# Mutating an antibody Fv against a nitroreductase/quinone reductase family protein

The target is a nitroreductase/quinone reductase family protein from Actinomycetes.

Target sequence: MWARVFATGRTPWPVATLEVIGRKSGKPVRLPIIIADLEGERYLVSMLGEDTNWVRNVRAAEHRAVLLQRDRTAVRLDEVPVAHRAPIIKRYCKVATSGRVHIPVDPNAPIAAFEAIATGYPVFRIVPQA

Starting Fv, numbered sequentially along each chain: VH: QVQLVQSGAEVKKPGSSVKVSCKASGGTFSSNTINWVRQAPGQGLEWMGGIIPIFDYANYAQKFQGRVTITADKSTSTAYMELSSLRSEDTAVYYCARIATMDDNPIDGMDVWGQGTTVTVSS VL: QSVLTQPPSASGTPGQRVTISCSGSSSNIGGGYVNWYQQLPGTAPKLLIYDNDERPSGVPDRFSGSKSGTSASLAISGLQSEDEADYYCAANPDGIYTEVFGGGIKLTVL

Here is the predicted structure of the unmutated complex.
């Protein structure tokens, strides 16, 4: 079993907490997420697919959320069109070991393999709002 | 219902290491966070660190950096905490506790605790 | 030493309302969320309040939490003898995978 240990008392860059208003409760809901960085932009990928509570909550919250790392940052989570998801999903699979378990494509596969499964995995671009 | 069962009490010499296990049953191990909290005799609770098994990611309190290693084995639903270079001040009860993440109705607190593992460091 | 400050003890009589305080800073309570834990003698802690004021299932509504600025409070109304315990505040400034505990407060029910 491969495990990652970090030397600092702070969260490493790829792991953060996402906070979004719960669509049923109307109250903040928090979960850990991994941020994929690609070409100067930051992204979230739903490795468990379309039908997850956090994706549903984001869509219901007009794509507004809070990113908790060292500081709290209000963000907008812009959905990435299916045609543009593949490079981001590929990057996500390289950053997040768990992505390889849930996304059925070898991280080193050609981009076409990611294009073939892209509709199943929502991708959001992180846009700071402060 | 989720349960956390810890390994048994340990007596250790200064300078040695201890590795405490925390086995989860009921519910989903990979999507929880597993935290380690210690309590010295007559003292308060002290967070040591935690792990998010689905991301294979551990975070540590600054006080324990360099001495503590937290790992998880998803195939056995077991988390481990190893504390090295033991001193008499490390004599404590060591608890594991989970936070249910990625749940439909998450509770953002340690809602399930292990029974505790007494570690005694003496010469 | 704890960065969250709680008085070392408090007391009350059955039926009273008791308020237990927790003081921190902008880097913990101010920027994060507060949980409260109850610890009966010889037992593991139990989650009493999370997210400042939320109660888990099974916690009576006579327990309530609040947060203002860099301080948090736990109120216990209708105090009962079984409420005699240690109470810890905790802050979660980085979300759900970092905790900072207060020093704890021993509540005695007379």
């Amino acid at each position: 079993m491969w495990a990652r240990v970090f030397a600092t008392g702070r969260t490493p860059w790829p792991v953060a907490t996402l906070e979004v208003i719960g669509r049923k409760s109307g109250k903040p809901v928090r979960l850990p997420i991994i941020i994929a960085d690609l070409e100067g932009e930051r992204y979230l990928v739903s490795m468990l697919g379309e039908d997850t509570n956090w994706v549903r909550n984001v869509r219901a919250a007009e794509h507004r959320a809070v990113l908790l790392q060292r500081d709290r940052t209000a963000v907008r989570l812009d959905e990435v069109p299916v045609a543009h998801r593949a490079p981001i999903i590929k990057r996500y699979c390289k950053v997040a070991t768990s992505g390889r378990v849930h996304i059925p494509v070898d991280p080193n596969a050609p981009i076409a393999a990611f294009e073939a499964i892209a509709t199943g995995y929502p991708v959001f671009r992180i846009v700071p709002q402060a | 219902q989720v349960q956390l069962v810890q390994s048994g009490a340990e007596v250790k010499k200064p300078g040695s290491s201890v590795k405490v296990s925390c086995k989860a049953s009921g519910g989903t191990f990979s999507s929880n966070t597993i935290n380690w909290v210690r309590q010295a005799p007559g003292q308060g609770l002290e967070w040591m660190g935690g792990i998010i098994p689905i991301f294979d990611y551990a975070n540590y309190a600054q006080k324990f950096q360099g001495r503590v290693t937290i790992t998880a084995d998803k195939s056995t639903s077991t988390a481990y905490m190893e504390l090295s270079s033991l001193r008499s001040e490390d004599t404590a009860v060591y608890y594991c506790a989970r936070i249910a993440t990625m749940d439909d109705n998450p509770i953002d607190g340690m809602d399930v605790w292990g029974q505790g593992t007494t570690v005694t460091v003496s010469s | 030493q704890s960065v969250l400050t709680q008085p070392p003890s408090a007391s009350g009589t059955p039926g009273q309302r008791v308020t237990i305080s927790c003081s921190g800073s902008s880097s913990n309570i101010g920027g994060g969320y507060v949980n409260w834990y109850q610890q009966l003698p010889g037992t593991a802690p139990k989650l009493l309040i999370y997210d400042n004021d939320e109660r888990p299932s099974g916690v009576p509504d006579r327990f309530s939490g609040s947060k203002s600025g860099t301080s948090a409070s736990l109120a216990i109304s209708g105090l009962q003898s079984e409420d005699e315990a240690d109470y810890y505040c905790a802050a979660n400034p980085d979300g759900i995978y970092t905790e900072v505990f207060g020093g704890g407060i021993k509540l005695t029910v007379l």

Every structure and binding outcome described here is a computational prediction, not a measurement.

Trial 1. From what the model says, heavy-chain Thr101Asn and Asp108Ile together likely have no effect on binding. Asn101 keeps the threonine's contact with target Pro32 and adds Leu31. Ile108 still lies against target Arg30 but cannot form the aspartate's salt bridge. The Fv shifts and loses contacts with target Lys27, Val29 and Asn53, so gains and losses may cancel. The starting design remains the parent.

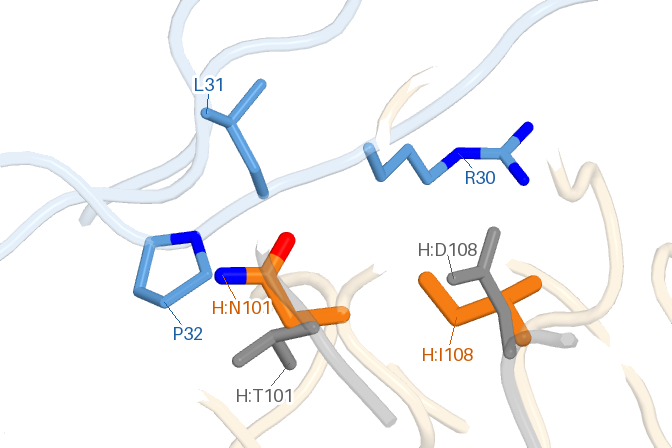
Heavy-chain Thr101Asn and Asp108Ile, with old side chains in gray, new ones in orange, and target Arg30, Leu31 and Pro32 in blue. Dashes in these pictures mark polar contacts in a single prediction; the text counts only contacts that most of the models share.

Trial 2. Carrying heavy-chain Tyr57Ile and Ala58Phe, the modelled complex appears less stable than the parent's. Position 57 trades target Phe6, Pro12 and Val15 for Trp13, while the bulky Phe58 meets target Arg10, Thr11 and Pro12. The Fv moves, separating heavy-chain Phe55 from target Ile33. This disturbed packing may explain the loss, though neither mutation can be blamed alone. Both are dropped.

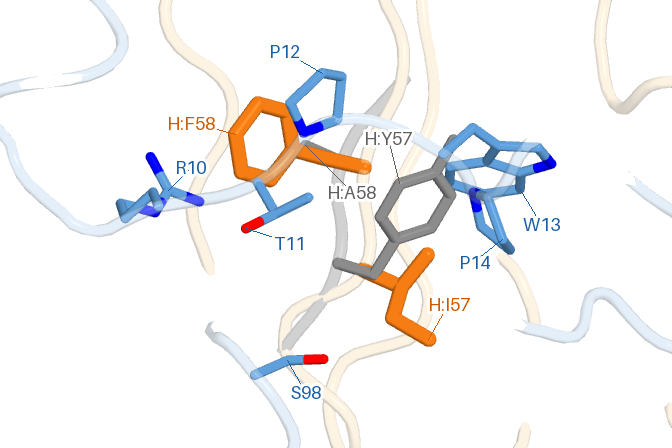
Heavy-chain Tyr57Ile and Ala58Phe near target Arg10 to Pro14, with the parent laid onto the new pose.

Trial 3. Light-chain Gly31Arg is predicted to leave binding about the same. The glycine only grazes target Arg72, whereas the arginine hydrogen-bonds to the backbone of target Gln69 and Arg70. As the Fv shifts, however, light-chain Tyr33 loses its hydrogen bond to target Arg30, perhaps offsetting the gain. The parent stands.

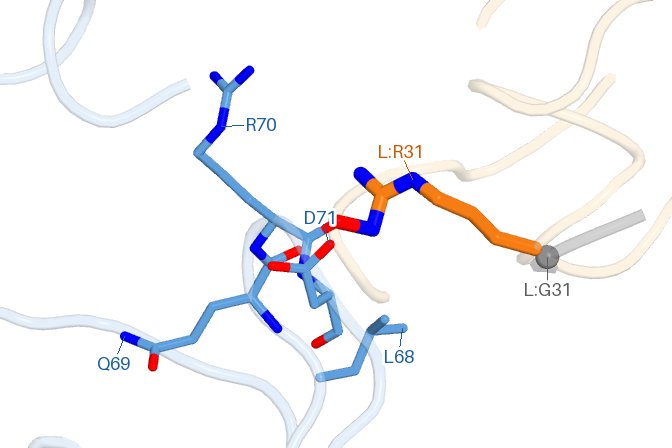
Light-chain Gly31Arg beside target Leu68, Gln69, Arg70 and Asp71.

Trial 4. According to the model, heavy-chain Tyr57Phe likely makes no difference to binding. The ring still rests against target Pro12 and Val15, and exchanges Phe6 for Trp2. The hydroxyl therefore seems dispensable, but the mutation is not kept.

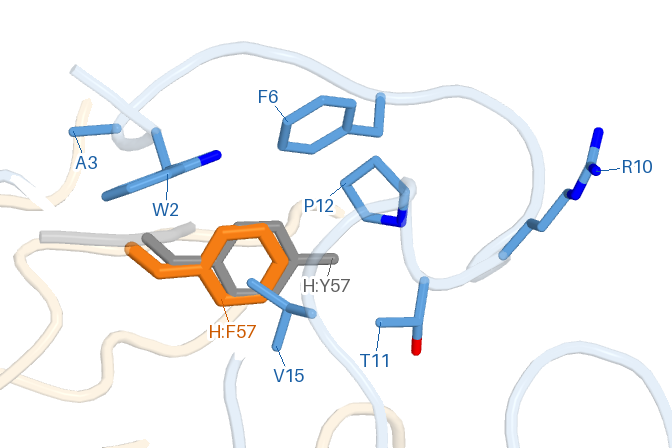
Heavy-chain Tyr57Phe among target Trp2, Phe6, Pro12 and Val15.

Trial 5. With light-chain Ile96Asp, the predicted complex appears far less stable than the parent's. In the parent, this CDR-L3 isoleucine covers target Leu31 and Pro32, a nonpolar stretch of strand. The variant cannot be placed reliably on the target, so its contacts are unknown. A plausible cause is the cost of burying a carboxylate against a hydrophobic surface. Isoleucine stays.

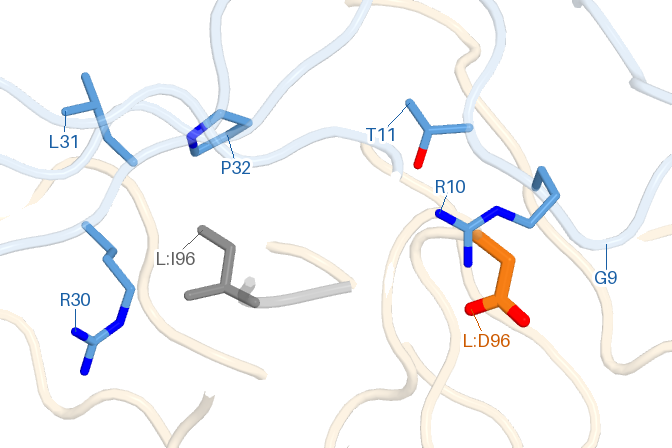
Light-chain Ile96Asp laid onto the parent's pose, near target Arg30, Leu31 and Pro32.

Trial 6. Heavy-chain Ile107Val with light-chain Asp94Asn has no appreciable effect on predicted binding. Neither residue at 107 touches the target consistently. Asn94 adds contact with target Arg10 and retains the hydrogen bond to target Thr17, which comes from the binder's backbone and needs no side-chain charge. Neither mutation is carried forward.

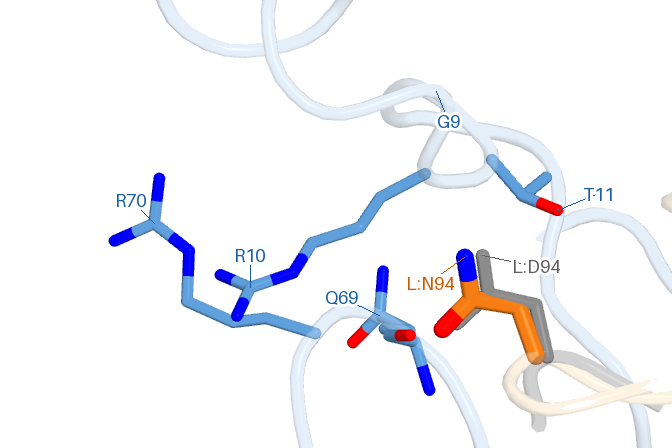
Light-chain Asp94Asn near target Gly9, Arg10 and Thr11.

Trial 7. The model suggests that heavy-chain Asn59Gln leaves binding much as it was. Asparagine only brushes target Gly9, while the longer glutamine settles against both Gly9 and Arg10. Elsewhere, contact with target Leu31 is gained and contact with Ala16 is lost. The extra reach seems worth little, and the parent is unchanged.

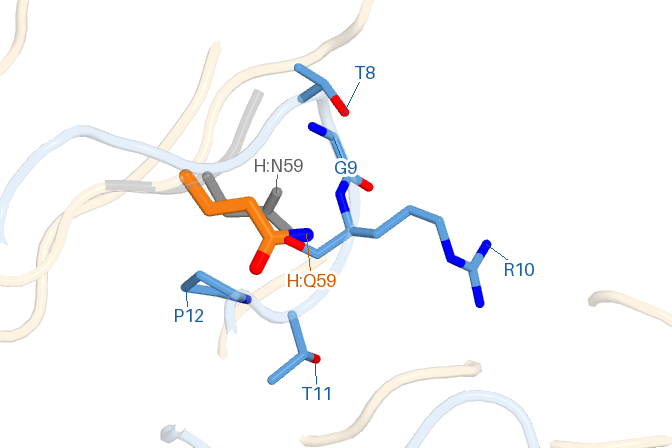
Heavy-chain Asn59Gln alongside target Thr8 to Pro12.

Trial 8. Carrying heavy-chain Met102Asp and light-chain Tyr97Phe, the computed complex appears more stable than the parent's. Met102 lies against target Pro32, but Asp102 only skims Val29. Position 97 leaves target Thr11, Ala16 and Thr17 for Val15 and Pro32, nonpolar partners that suit phenylalanine. The Fv shifts, and heavy-chain Asp104 loses its hydrogen bond to target Asn53. The new arrangement may fit better overall, but the mutations' contributions cannot be separated. Both enter the new parent.

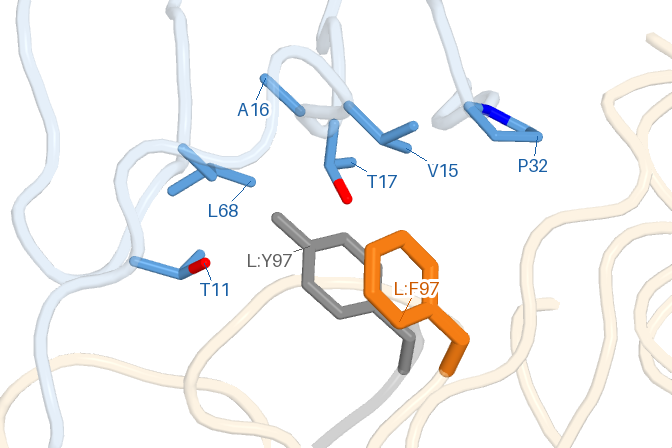
Light-chain Tyr97Phe with target Thr11, Val15, Ala16, Thr17 and Pro32.

Trial 9. Light-chain Gly31Arg, made in this new parent, is expected to have no effect on binding. Arginine again reaches the backbone of target Gln69 and Arg70, which glycine does not. It also sits near target Arg10, where repulsion between positive charges may cancel the benefit. Glycine is retained.

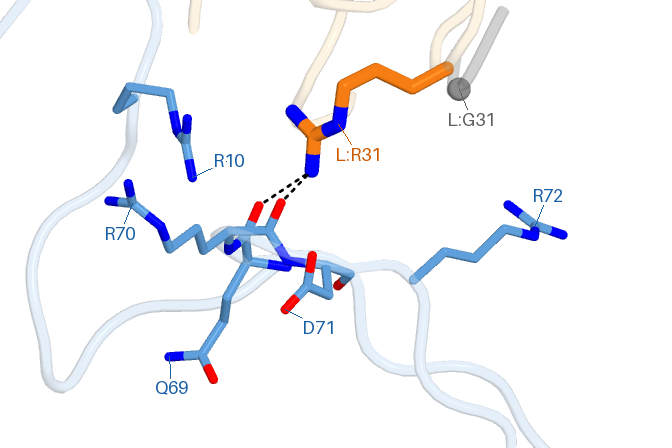
Light-chain Gly31Arg near target Arg10, Gln69, Arg70 and Arg72.

Trial 10. From what the model says, light-chain Ile96Val likely does not alter binding. Isoleucine spans target Arg30, Leu31 and Pro32. The smaller valine covers only Pro32, but its backbone hydrogen-bonds to target Thr17. Taken with trial 5, this suggests that nonpolar character matters more here than exact size. The parent keeps isoleucine.

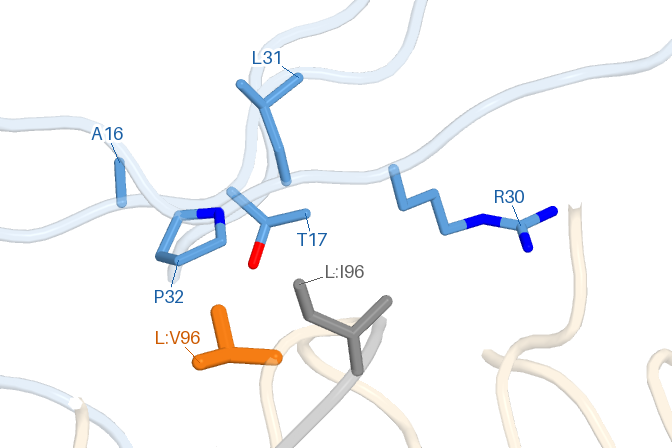
Light-chain Ile96Val with target Thr17, Arg30, Leu31 and Pro32.

Trial 11. With light-chain Glu54Ala, the modelled complex appears as stable as the parent's. Alanine gives up the salt bridge to target Lys27, while heavy-chain Asp102 gains contact with target Leu31 and hydrogen bonds to Asn53 and Trp54. Either the bridge contributes little or these gains compensate for it. The mutation is set aside.

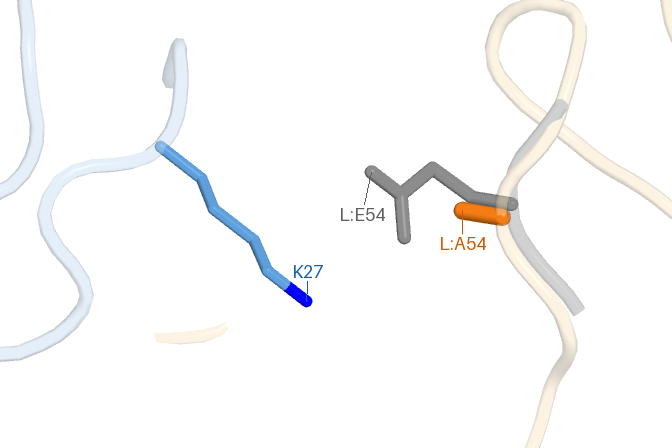
Light-chain Glu54Ala and target Lys27.

Trial 12. Heavy-chain Tyr57Ile, on its own, is predicted to improve binding. Both side chains touch target Val15, so the local contact does not explain the gain. The smaller residue may instead let the Fv resettle: heavy-chain Asn59 now meets target Pro12 and hydrogen-bonds to the backbone of target Arg10. Trial 2 differed both in its parent and in including Ala58Phe. This variant becomes the parent.

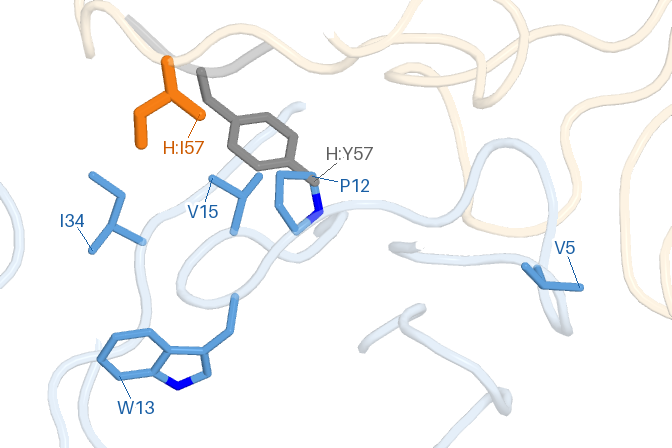
Heavy-chain Tyr57Ile among target Pro12, Trp13, Val15 and Ile34.

Trial 13. The model indicates that heavy-chain Ile54Tyr likely diminishes binding. Tyrosine keeps the isoleucine's contacts with target Met47 and Leu48, reaches His102, and hydrogen-bonds through its own backbone to target Ser98. These contacts do not account for the loss, although a compact aliphatic group may suit this nonpolar patch better than a large ring. The mutation is discarded.

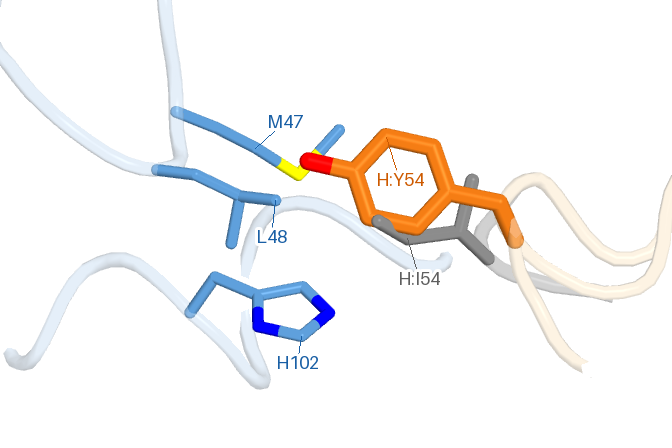
Heavy-chain Ile54Tyr beside target Met47, Leu48 and His102.

Trial 14. Carrying heavy-chain Asp108Asn, the predicted complex appears more stable than the parent's. Asparagine stays against target Arg30 without the salt bridge, and its amide, which can donate a hydrogen bond, engages the backbone of target Pro28. As the Fv shifts, heavy-chain Asp102 pairs backbone to backbone with target Arg30, and heavy-chain Asp104 forms a salt bridge with target Arg23. Better seating of CDR-H3 plausibly outweighs the loss of the heavy-chain Asn59 contacts from trial 12. The mutation joins the parent.

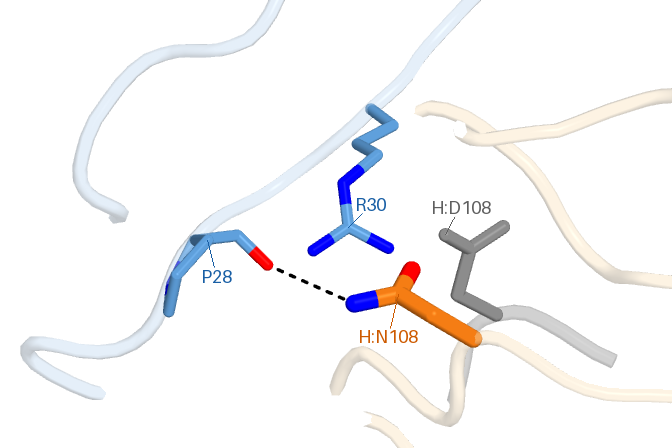
Heavy-chain Asp108Asn with target Pro28 and Arg30.

Trial 15. The reversion heavy-chain Ile57Tyr has essentially no effect on computed binding. Isoleucine now only brushes target Trp2, Val15 and Ile34. Tyrosine sits closer against Val15, but the Fv moves and light-chain Gly95 loses its backbone hydrogen bond to target Arg30. Isoleucine's earlier advantage thus seems to depend on context. It remains in the parent.

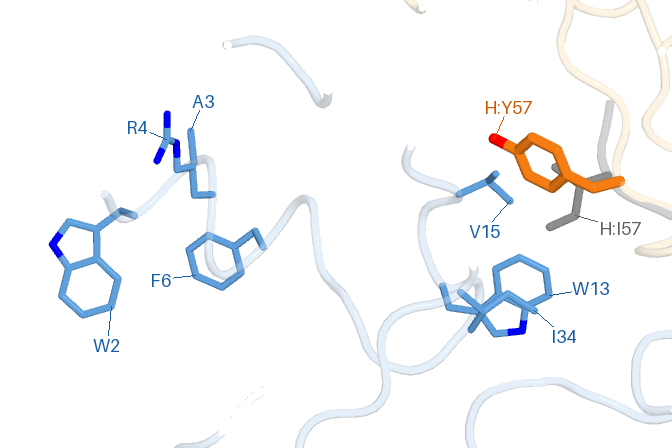
Heavy-chain Ile57Tyr near target Trp2, Val15 and Ile34.

Trial 16. Judging by the model, light-chain Thr98Gly likely has no effect on binding. Removing the side chain loosens contact with target Gly9, and light-chain Gly95 loses its bond to target Arg30. A new hydrogen bond from heavy-chain Lys74 to target His102 may compensate. Threonine is kept.

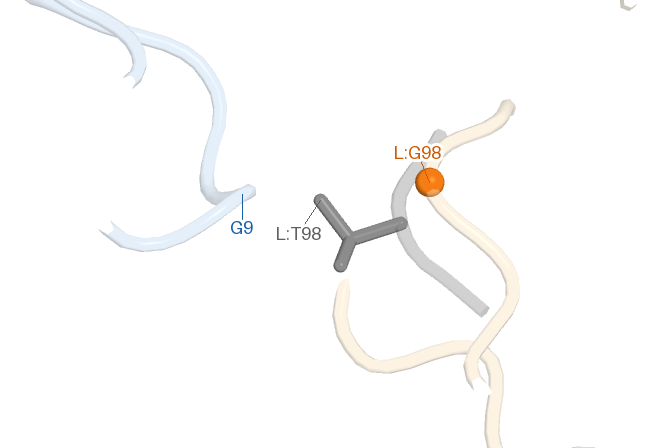
Light-chain Thr98Gly beside target Gly9.

Trial 17. With heavy-chain Thr101Asp and light-chain Tyr33Phe, the modelled complex appears far less stable than the parent's. Asp101 loses the threonine's hold on the nonpolar target Leu31 and Pro32, and neighbouring heavy-chain Asp102 loses its backbone bonds to target Arg30 and Asn53. Phe33 touches target Arg30, Leu68 and Arg72, but lacks the hydroxyl for hydrogen bonds to Glu19, Arg30 and Arg72. Either mutation, or both, could be responsible, and neither is kept.

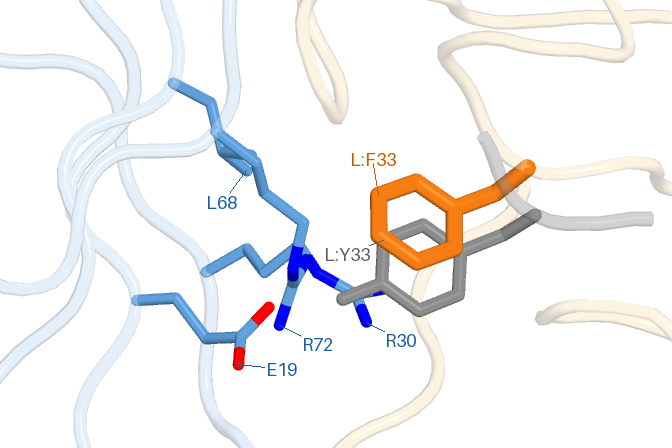
Light-chain Tyr33Phe among target Glu19, Arg30, Leu68 and Arg72.

The best design is the parent established in trial 14, carrying heavy-chain Tyr57Ile, Met102Asp and Asp108Asn with light-chain Tyr97Phe. It is predicted to bind far better than the starting Fv, and its interface is modelled with confidence.

Final Fv: VH: QVQLVQSGAEVKKPGSSVKVSCKASGGTFSSNTINWVRQAPGQGLEWMGGIIPIFDIANYAQKFQGRVTITADKSTSTAYMELSSLRSEDTAVYYCARIATDDDNPINGMDVWGQGTTVTVSS VL: QSVLTQPPSASGTPGQRVTISCSGSSSNIGGGYVNWYQQLPGTAPKLLIYDNDERPSGVPDRFSGSKSGTSASLAISGLQSEDEADYYCAANPDGIFTEVFGGGIKLTVL

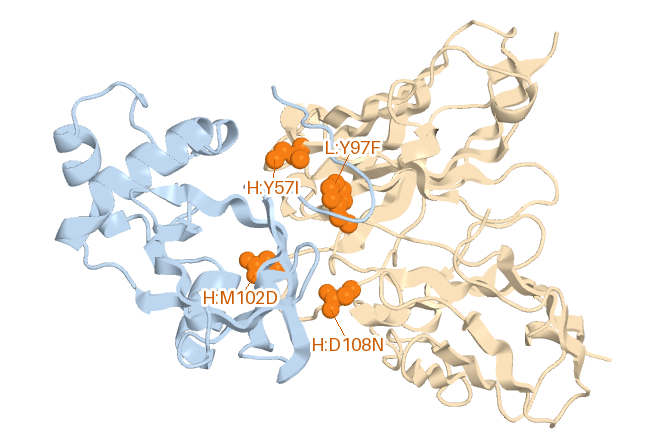
The final complex, with the target in pale blue, the Fv in pale orange and the mutated side chains as orange spheres.

Against this target, the predictions favor nonpolar cover for the strand from Leu31 to Ile34 and for Met47 and Leu48. Heavy-chain Ile52, Ile54, Phe55 and Thr101 supply it, together with light-chain Ile96. Light-chain 96 accepts isoleucine or valine, and heavy-chain 54 does better with isoleucine than tyrosine. Heavy-chain 52 and 55 are not varied, so their roles rest on contacts alone.

Around target Arg30, the favored design is polar. Light-chain Tyr33 provides hydrogen bonds, light-chain Asp51 a salt bridge, and heavy-chain Asp102 a backbone pairing. At heavy-chain 108, a neutral amide that reaches the target backbone is preferred to an acid. Nearby, heavy-chain Asp104 complements target Arg23 and Lys24.

The predictions argue against aspartate at light-chain 96, tyrosine at heavy-chain 54, the heavy-chain pair Tyr57Ile and Ala58Phe, and heavy-chain Thr101Asp combined with light-chain Tyr33Phe. Extra contacts from light-chain 31 or heavy-chain 59 bring no clear predicted benefit, and the best residue at heavy-chain 57 appears to depend on how the rest of the Fv sits.